# Mutating a minibinder against a DUF1273 protein

The target was a DUF1273 domain-containing protein from Anaeromassilibacillus: MRAGQKGHYKNCCFMGHRDAPDGLYPLLRKEVERHILQCGVNRFFVGTYGNFDRMAASVLGEIKARYPHIRFYQMLAYPPEQEWMELPPGCERAVYPKKLARVPEKAAIPVLNRMVVDASDYVIAYVYRVSNGAYQTWKYARLREQRGLLCINNLAEF

The starting design was a 64-residue minibinder: MSRKYRFKPGDDSDEFDAIAFIDIVDEIVDREGITYEEAEEKFIELYENGNIDELYRILERARA

Predicted starting complex, target first:
């Protein structure tokens, strides 16, 4: 029996502005750890876009040494230009949903983000302003939160 | 220590989107105690051999 799981897996994703400051790292690490310990999160989905996503991948790689049961996946909106790519340390794999090739290039990131939010029980966010990027995904996530389908923890004041 | 990821068939398919793929592979890892890479190979083998019903059964277990 796995504590804190419904259907074996409890998922968390990230969404934040591309310009998230490096100084967030300690707060982000604390919140990731809280989600593992207090919410039972055991899987994380991380984007490849902007500094918040990069920090999240770094935090997860560090924290996996203490919590070796967690897994995280790097979600790609675009195929890499080469046959291979380097994974962040500790990352299980990169995943590119090939069906994204059927959407306009400009929509690939928003479509991926909605797919990931739909699969998530928790969101750790850094959203403090209206924008075309993370804010739009955060608005979508808020609608799901209002329906009781996920829980958002925003590290920024809006 | 970083690990190289090589793009492979089966990341998603008509039957299984990317999230379902992740669920199936993780369930194989958890049930069989094998590495993630070995579980990916099992997914690909089952899919390429047309064992789609077995993959749906694994997915059902992951989401039960």
């Amino acid at each position: 029996m796995r504590a804190g799981q419904k259907g074996h897996y409890k998922n968390c994703c990230f969404m934040g502005h591309r310009d998230a400051p490096d100084g967030l790292y300690p707060l982000l690490r604390k919140e990731v750890e809280r989600h593992i310990l207090q919410c039972g999160v055991n899987r994380f989905f991380v984007g490849t876009y902007g500094n918040f996503d990069r920090m999240a991948a770094s935090v997860l790689g560090e924290i996996k040494a203490r919590y070796p049961h967690i897994r995280f996946y790097q979600m790609l909106a675009y195929p890499p230009e080469q046959e291979w790519m380097e994974l962040p340390p500790g990352c299980e794999r990169a995943v590119y949903p090939k069906k994204l090739a059927r959407v306009p290039e400009k929509a690939a990131i928003p479509v991926l983000n909605r797919m990931v939010v739909d699969a998530s029980d928790y969101v750790i966010a850094y959203v403090y302003r209206v924008s075309n990027g993370a804010y739009q995904t955060w608005k979508y996530a808020r609608l799901r939160e209002q329906r009781g389908l996920l829980c958002i923890n925003n590290l920024a004041e809006f | 220590m970083s690990r190289k990821y090589r793009f492979k068939p089966g990341d998603d398919s008509d039957e299984f989107d990317a999230i379902a793929f992740i669920d199936i592979v993780d369930e194989i890892v958890d049930r069989e105690g094998i590495t993630y890479e070995e579980a990916e190979e099992k997914f690909i083998e089952l899919y390429e051999n047309g064992n789609i019903d077995e993959l749906y059964r694994i997915l059902e277990r992951a989401r039960a």

The site spanned several target strands and their flanking loops. Binder helix 2 placed nonpolar side chains against target Y73, V95 and A119, and acidic ones beside target Y9, R43 and R71. Helix 1 ran along target E83 to L87, the following loop reached target P97 and K98, and helix 3 met target R93.

All structures and binding changes were computed predictions, untested by experiment. Each mutant was made from the best binder so far, called the template.

## Helix 2 and its surroundings

The first mutant combined K4R and D26E. Binder K4 had grazed target W84, while binder D26 had formed salt bridges with target R43 and R71 and hydrogen bonds with target Y9 and Y73. The predicted verdict was detrimental. The new arginine rested on target W84, and the glutamate kept the salt bridges but lost target Y9, suggesting that its extra methylene fitted poorly.

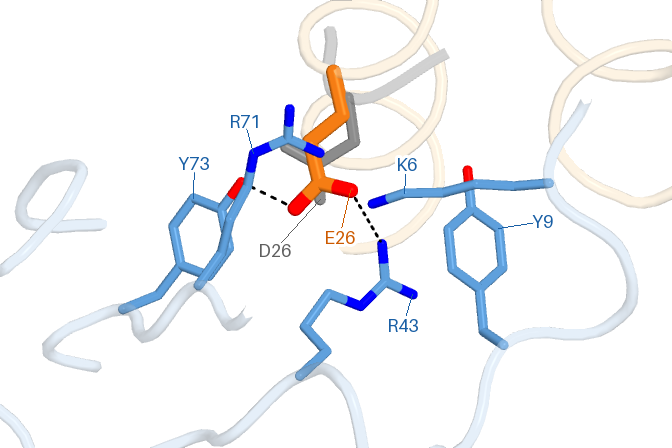
D26E beside target K6, Y9, R43, R71 and Y73, with the old side chain gray, the new one orange and target residues blue. Only one of the repeated predictions is pictured each time, with dashes for its possible hydrogen bonds; the text counts only contacts that most of the models share.

F7R and I22A replaced a ring lying against target P80 and Y96 and an isoleucine touching target Y73 and V95. Predicted association was strongly disfavored relative to the template. No reliable bound arrangement emerged, so the loss of nonpolar packing was only a plausible explanation.

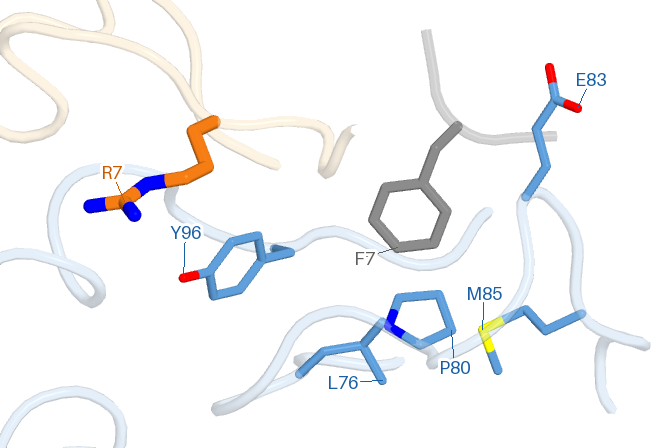
F7R laid onto the template's pose, with target L76, P80, E83, M85 and Y96.

Next came I19V, E27R and A62G. Binder I19 had touched target A119, and the other two residues had contacted target Y9. Together, the mutations shifted modelled binding unfavorably. The valine and arginine kept their partners, but the glycine lost the tyrosine. That loss, or glycine's tendency to loosen helices, may have contributed.

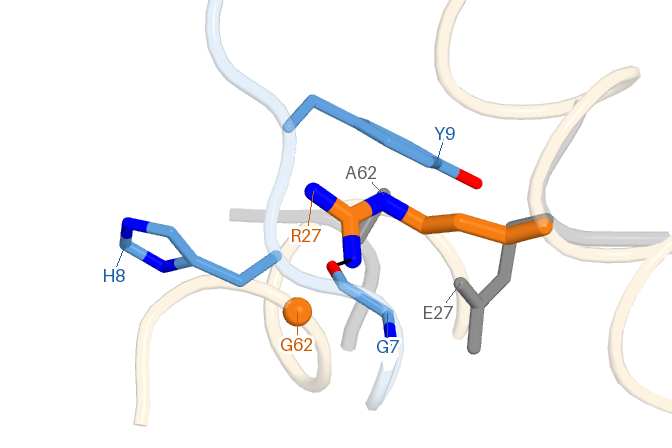
E27R and A62G near target G7, H8 and Y9.

## Helices 1 and 3, near target E83 and R93

R6K and R61H altered one arginine paired with target E83 and another that brushed target H8. The computed effect was inconsequential, and the template was retained. The lysine preserved the salt bridge and reached target W84, while the histidine made no lasting contact. Conserving the charge at position 6 probably kept the disturbance small.

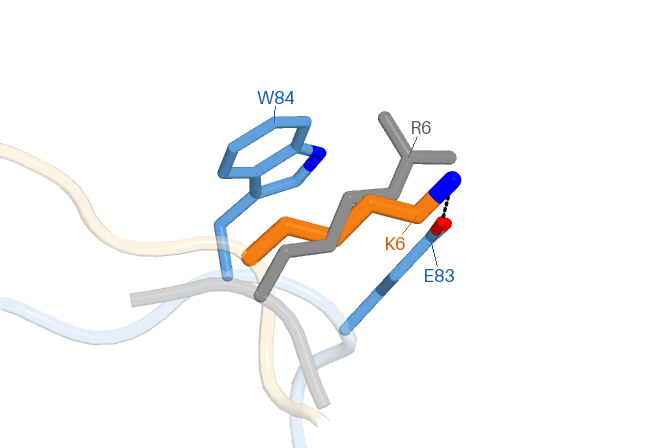
R6K beside target E83 and W84.

Y5M and Y36Q removed two tyrosines, the first lying against target M85, L87, R93 and A94, the second against target Y73 and R93. Expected association was on par with the template, which stayed in place. The methionine kept much of the packing and a backbone hydrogen bond to target M85, while the glutamine made only glancing contact. Neither ring appeared essential in this pose.

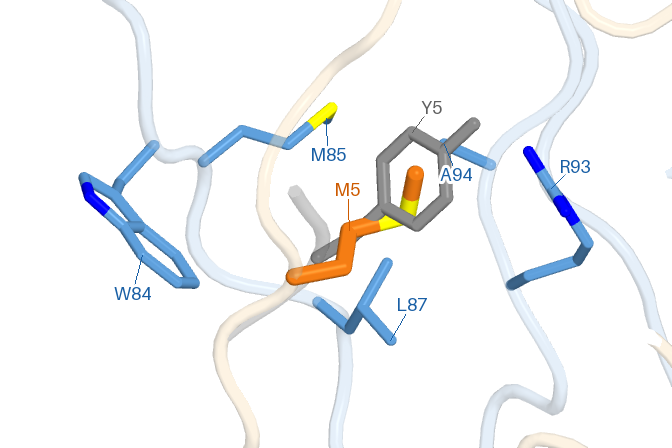
Y5M among target W84, M85, L87, R93 and A94.

P9Y and Y36H changed a proline with no steady partner and, again, the tyrosine on target Y73 and R93. The pair shifted predicted binding favorably and entered the template. Binder H36 lay against target R71 and E92 and hydrogen-bonded to target Y73 and E92, while binder Y9 only skimmed target K98. Histidine's compact, polar ring plausibly suited these neighbors, although neither mutation was tested alone.

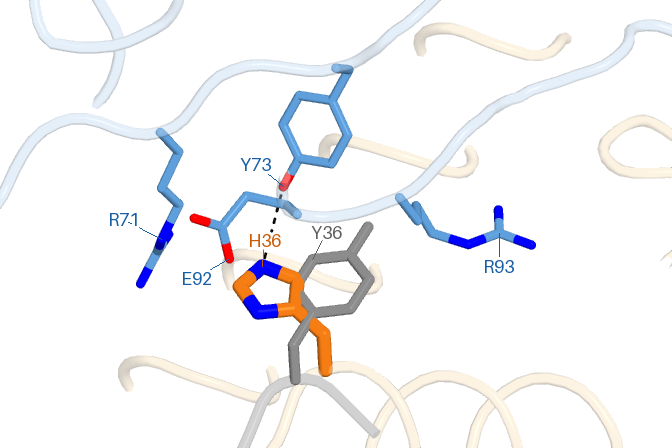
Y36H among target R71, Y73, E92 and R93.

R3Y and R6Q followed. Binder R3 had hydrogen-bonded to the backbone of target L87, C91 and E92, and binder R6 had paired with target E83. The predicted verdict was neutral, and neither was kept. Those bonds disappeared, but the tyrosine leaned on target L87 and the binder's loop gained contact with target K99, perhaps in compensation.

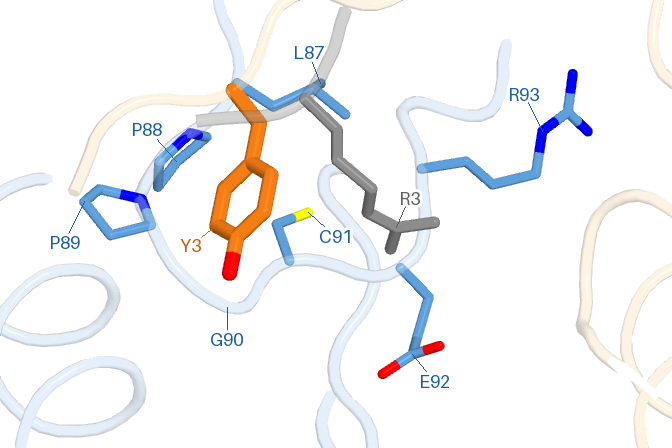
R3Y beside target L87, P88, P89, G90, C91, E92 and R93.

## The surface around target Y9, R43 and R71

K4N, D26K and R61F replaced a lysine resting on target W84, the aspartate bridging target R43 and R71, and an arginine whose backbone bonded to target H8. Modelled association was heavily disfavored. The binder could not be placed with confidence. A positive charge facing the target arginines was a likely cause, though the other mutations may have contributed.

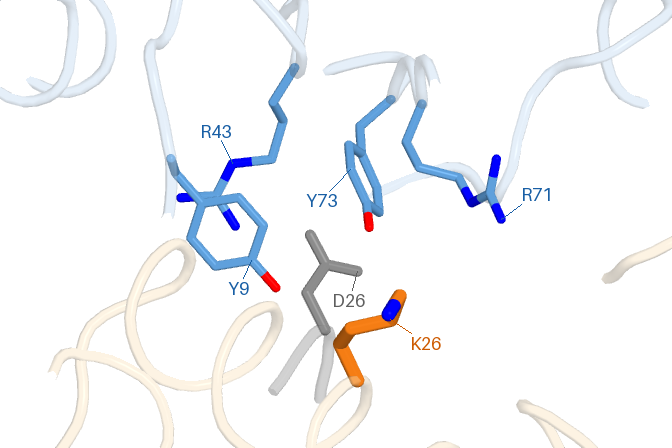
D26K with target Y9, R43, R71 and Y73.

Y9K, D23W and D26E changed the tyrosine near target K98, an aspartate paired with target R43, and the bridging aspartate. They shifted predicted binding sharply for the worse, leaving no dependable pose to inspect. Removing one acid and lengthening another may have spoiled the match to the target arginines.

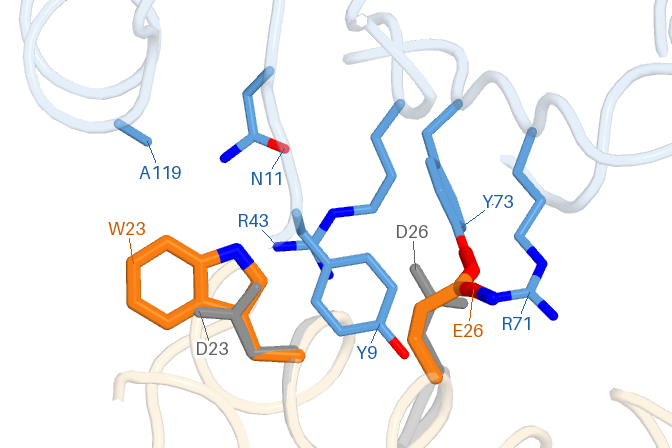
D26E and D23W with target Y9, N11, R43, R71, Y73 and A119.

Another mutant carried K4L, K8L and E27Y. Binder K4 had touched target W84, binder K8 had lacked a steady partner, and the backbone of binder E27 had bonded to target Y9. The computed verdict was beneficial, and all three joined the template. The pose shifted: binder L8 settled against target R93, binder Y5 met target Q82 and E83, and binder R3 lost its hydrogen bonds. Binder L4 made little contact and Y27 none that lasted, so the gain may have come from reseating helix 1.

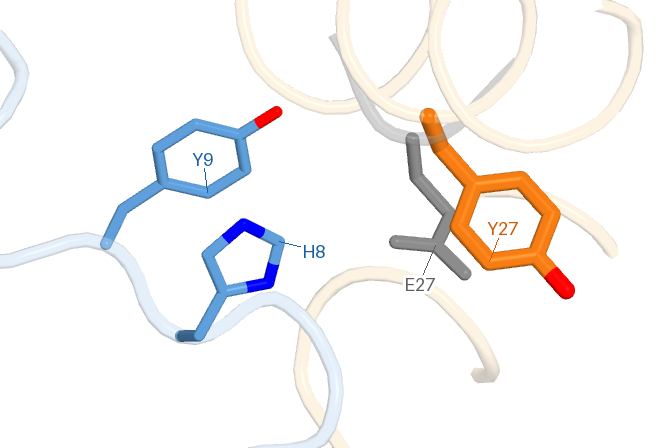
E27Y near target H8 and Y9.

## Helix 1 and the loop beside target Y96 to K98

Y9H was paired with I19M. In the shifted template, binder Y9 had lain against target P80, A94 and Y96 and hydrogen-bonded to the A94 backbone, while binder I19 had touched target F45 and A119. Predicted association was disfavored relative to the template. The methionine kept both partners, but the histidine lost target A94, possibly because it lacked tyrosine's reach.

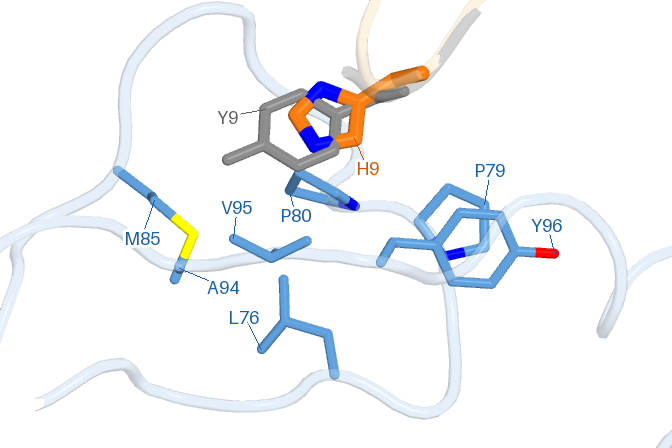
Y9H among target L76, P79, P80, M85, A94, V95 and Y96.

D12N and D23E altered one aspartate that grazed target K98 and another that formed a salt bridge with target R43. They moved expected binding in a favorable direction and were carried forward. Binder N12 rested on target K98, and binder D17 gained contact with target P97 and the K98 backbone, although binder E23 lost the salt bridge. Removing a charge from the acidic loop may have helped it settle.

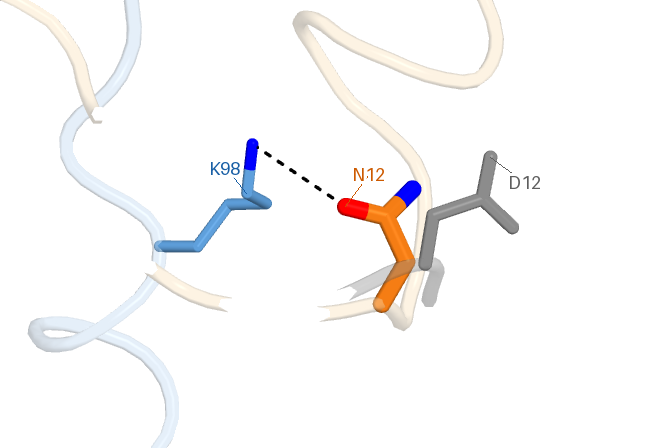
D12N beside target K98.

N12Q and F21L replaced that asparagine on target K98 and a ring lightly touching target R93 and V95. The predicted effect was detrimental. The glutamine added contacts with target Y96 and P97, but the leucine found no steady partner, and binder F7 and D17 lost hydrogen bonds to target K98. The longer amide may have gained its contacts at its neighbors' expense.

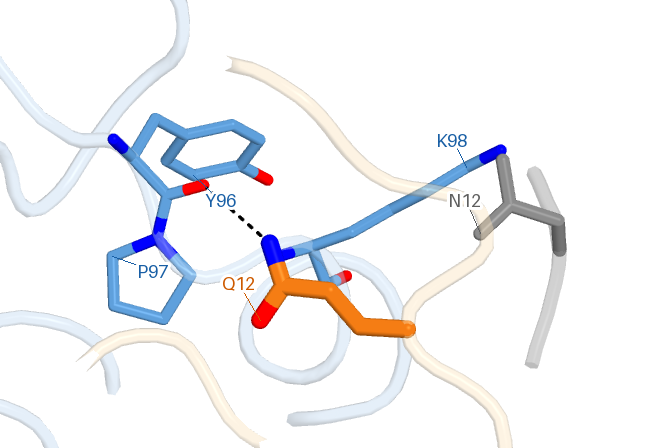
N12Q with target Y96, P97 and K98, the old binder laid onto the new pose.

F7Y and I19W enlarged a residue whose backbone bonded to target K98 and another that touched target F45 and A119. Computed association fell far below the template's. The tyrosine kept its backbone bond, and the tryptophan also reached target M75, M115 and V116. However, binder D14 lost its salt bridge to target R102, and binder D17 lost contacts with target P97 and K98, suggesting that the added bulk displaced the loop.

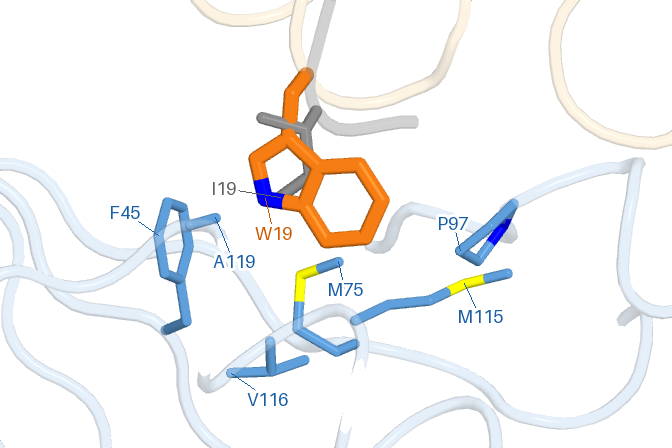
I19W among target F45, M75, P97, M115, V116 and A119.

Y9I, H36Y and A64S changed the tyrosine on target P80, A94 and Y96, the histidine at target Y73 and E92, and the terminal alanine, backbone-bonded to target G7. They shifted modelled binding very unfavorably. The pose moved, and although binder Y36 kept the histidine's partners, the isoleucine and serine made only faint contact. Helix 1 lost several interactions, perhaps because the ring at position 9 had anchored it.

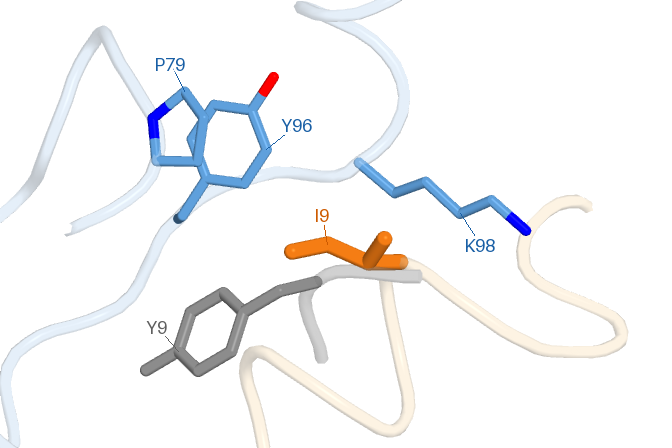
Y9I with target P79, Y96 and K98, the old binder laid onto the new pose.

Y9S and N12V replaced the same tyrosine and the asparagine on target K98. The predicted verdict was strongly detrimental. The binder shifted, with the serine scarcely reaching target P79 and Y96 and the valine disengaged. Serine's hydroxyl apparently could not substitute for one carried on a ring, although the valine may have shared responsibility.

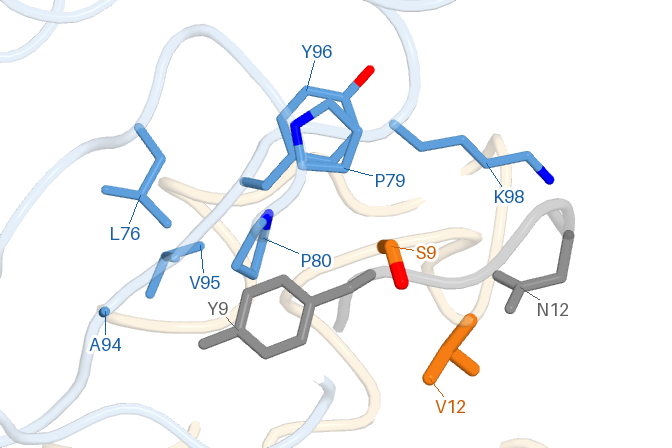
Y9S and N12V with target L76, P79, P80, A94, V95, Y96 and K98.

F7D and E23L changed the phenylalanine backbone-bonded to target K98 and the glutamate brushing target R43. Expected association was greatly disfavored. The leucine lay against target R43, but the pose moved, the backbone bond disappeared, and binder Y9 lost target P80 and its hydrogen bond to target A94. Another acid near the acidic loop may have unsettled this region.

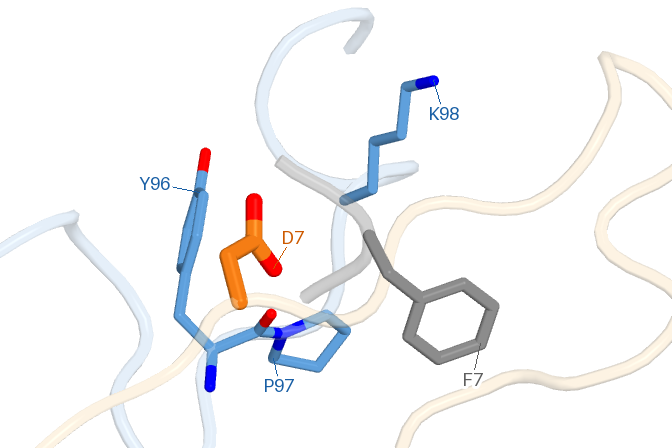
F7D with target Y96, P97 and K98, the old binder laid onto the new pose.

## The target strands and the binder's C terminus

I22F and A64V enlarged the isoleucine nestled among target R43, F45, Y73 and V95 and the alanine bonded to target G7. The pair shifted predicted binding steeply downward. The phenylalanine kept all those partners except R43, the valine lost the bond, and the binder's loop lost contacts with target P97 and K98. The ring may have been too large for the binder to sit closely.

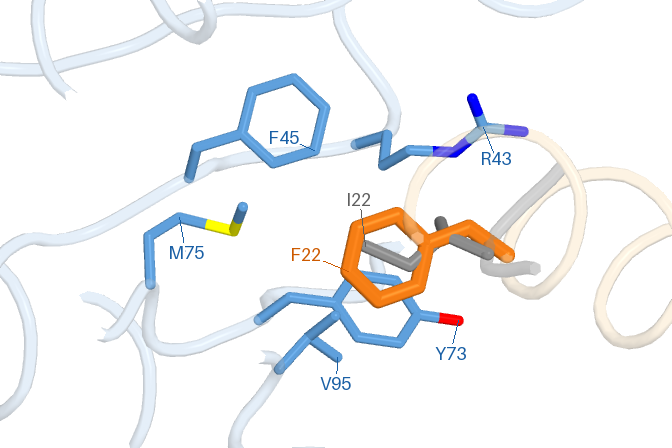
I22F among target R43, F45, Y73, M75 and V95.

R61E and A64L changed an arginine now lacking a steady partner and the same alanine at target G7. The computed verdict was inconsequential, and the template stood. The glutamate remained disengaged and the leucine preserved the backbone bond, suggesting that this bond did not require alanine.

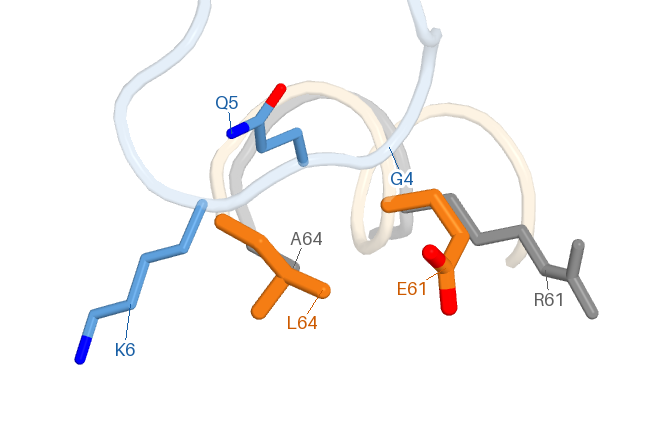
A64L and R61E with target G4, Q5 and K6.

## The interface as a whole

The best design carried K4L, K8L, P9Y, D12N, D23E, E27Y and Y36H. It was predicted to bind far better than the start, with a confidently modelled interface.

Its sequence was: MSRLYRFLYGDNSDEFDAIAFIEIVDYIVDREGITHEEAEEKFIELYENGNIDELYRILERARA

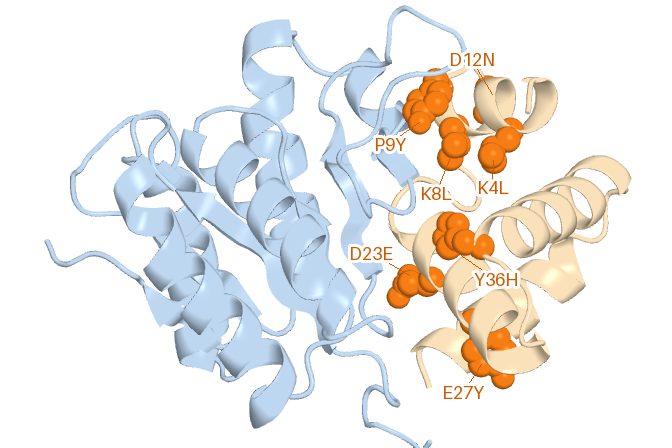
The final complex, with the target pale blue, the binder pale orange and side chains differing from the start as orange spheres.

Because every mutant combined mutations, the preferences of single positions remained inferences. On binder helix 2, the predictions favored medium-sized, branched nonpolar residues: I19 against target F45 and A119, and I22 against target F45, Y73 and V95. Beside them, they favored a short acid, binder D26, for target R43 and R71, accompanied by the untested binder D30.

Around this center, they favored tyrosine at binder position 9 for target P80, A94 and Y96, leucine at 8 for target R93, and histidine at 36 for target Y73 and E92. Near target K98, they favored keeping binder F7 and placing a short, neutral amide at position 12.

The predictions argued against lengthening or reversing the acid at binder position 26, resizing the isoleucines, or putting charge at position 7. Larger side chains that gained local contacts appeared to be a poor trade when the binder's loop lost its hold on target P97 and K98.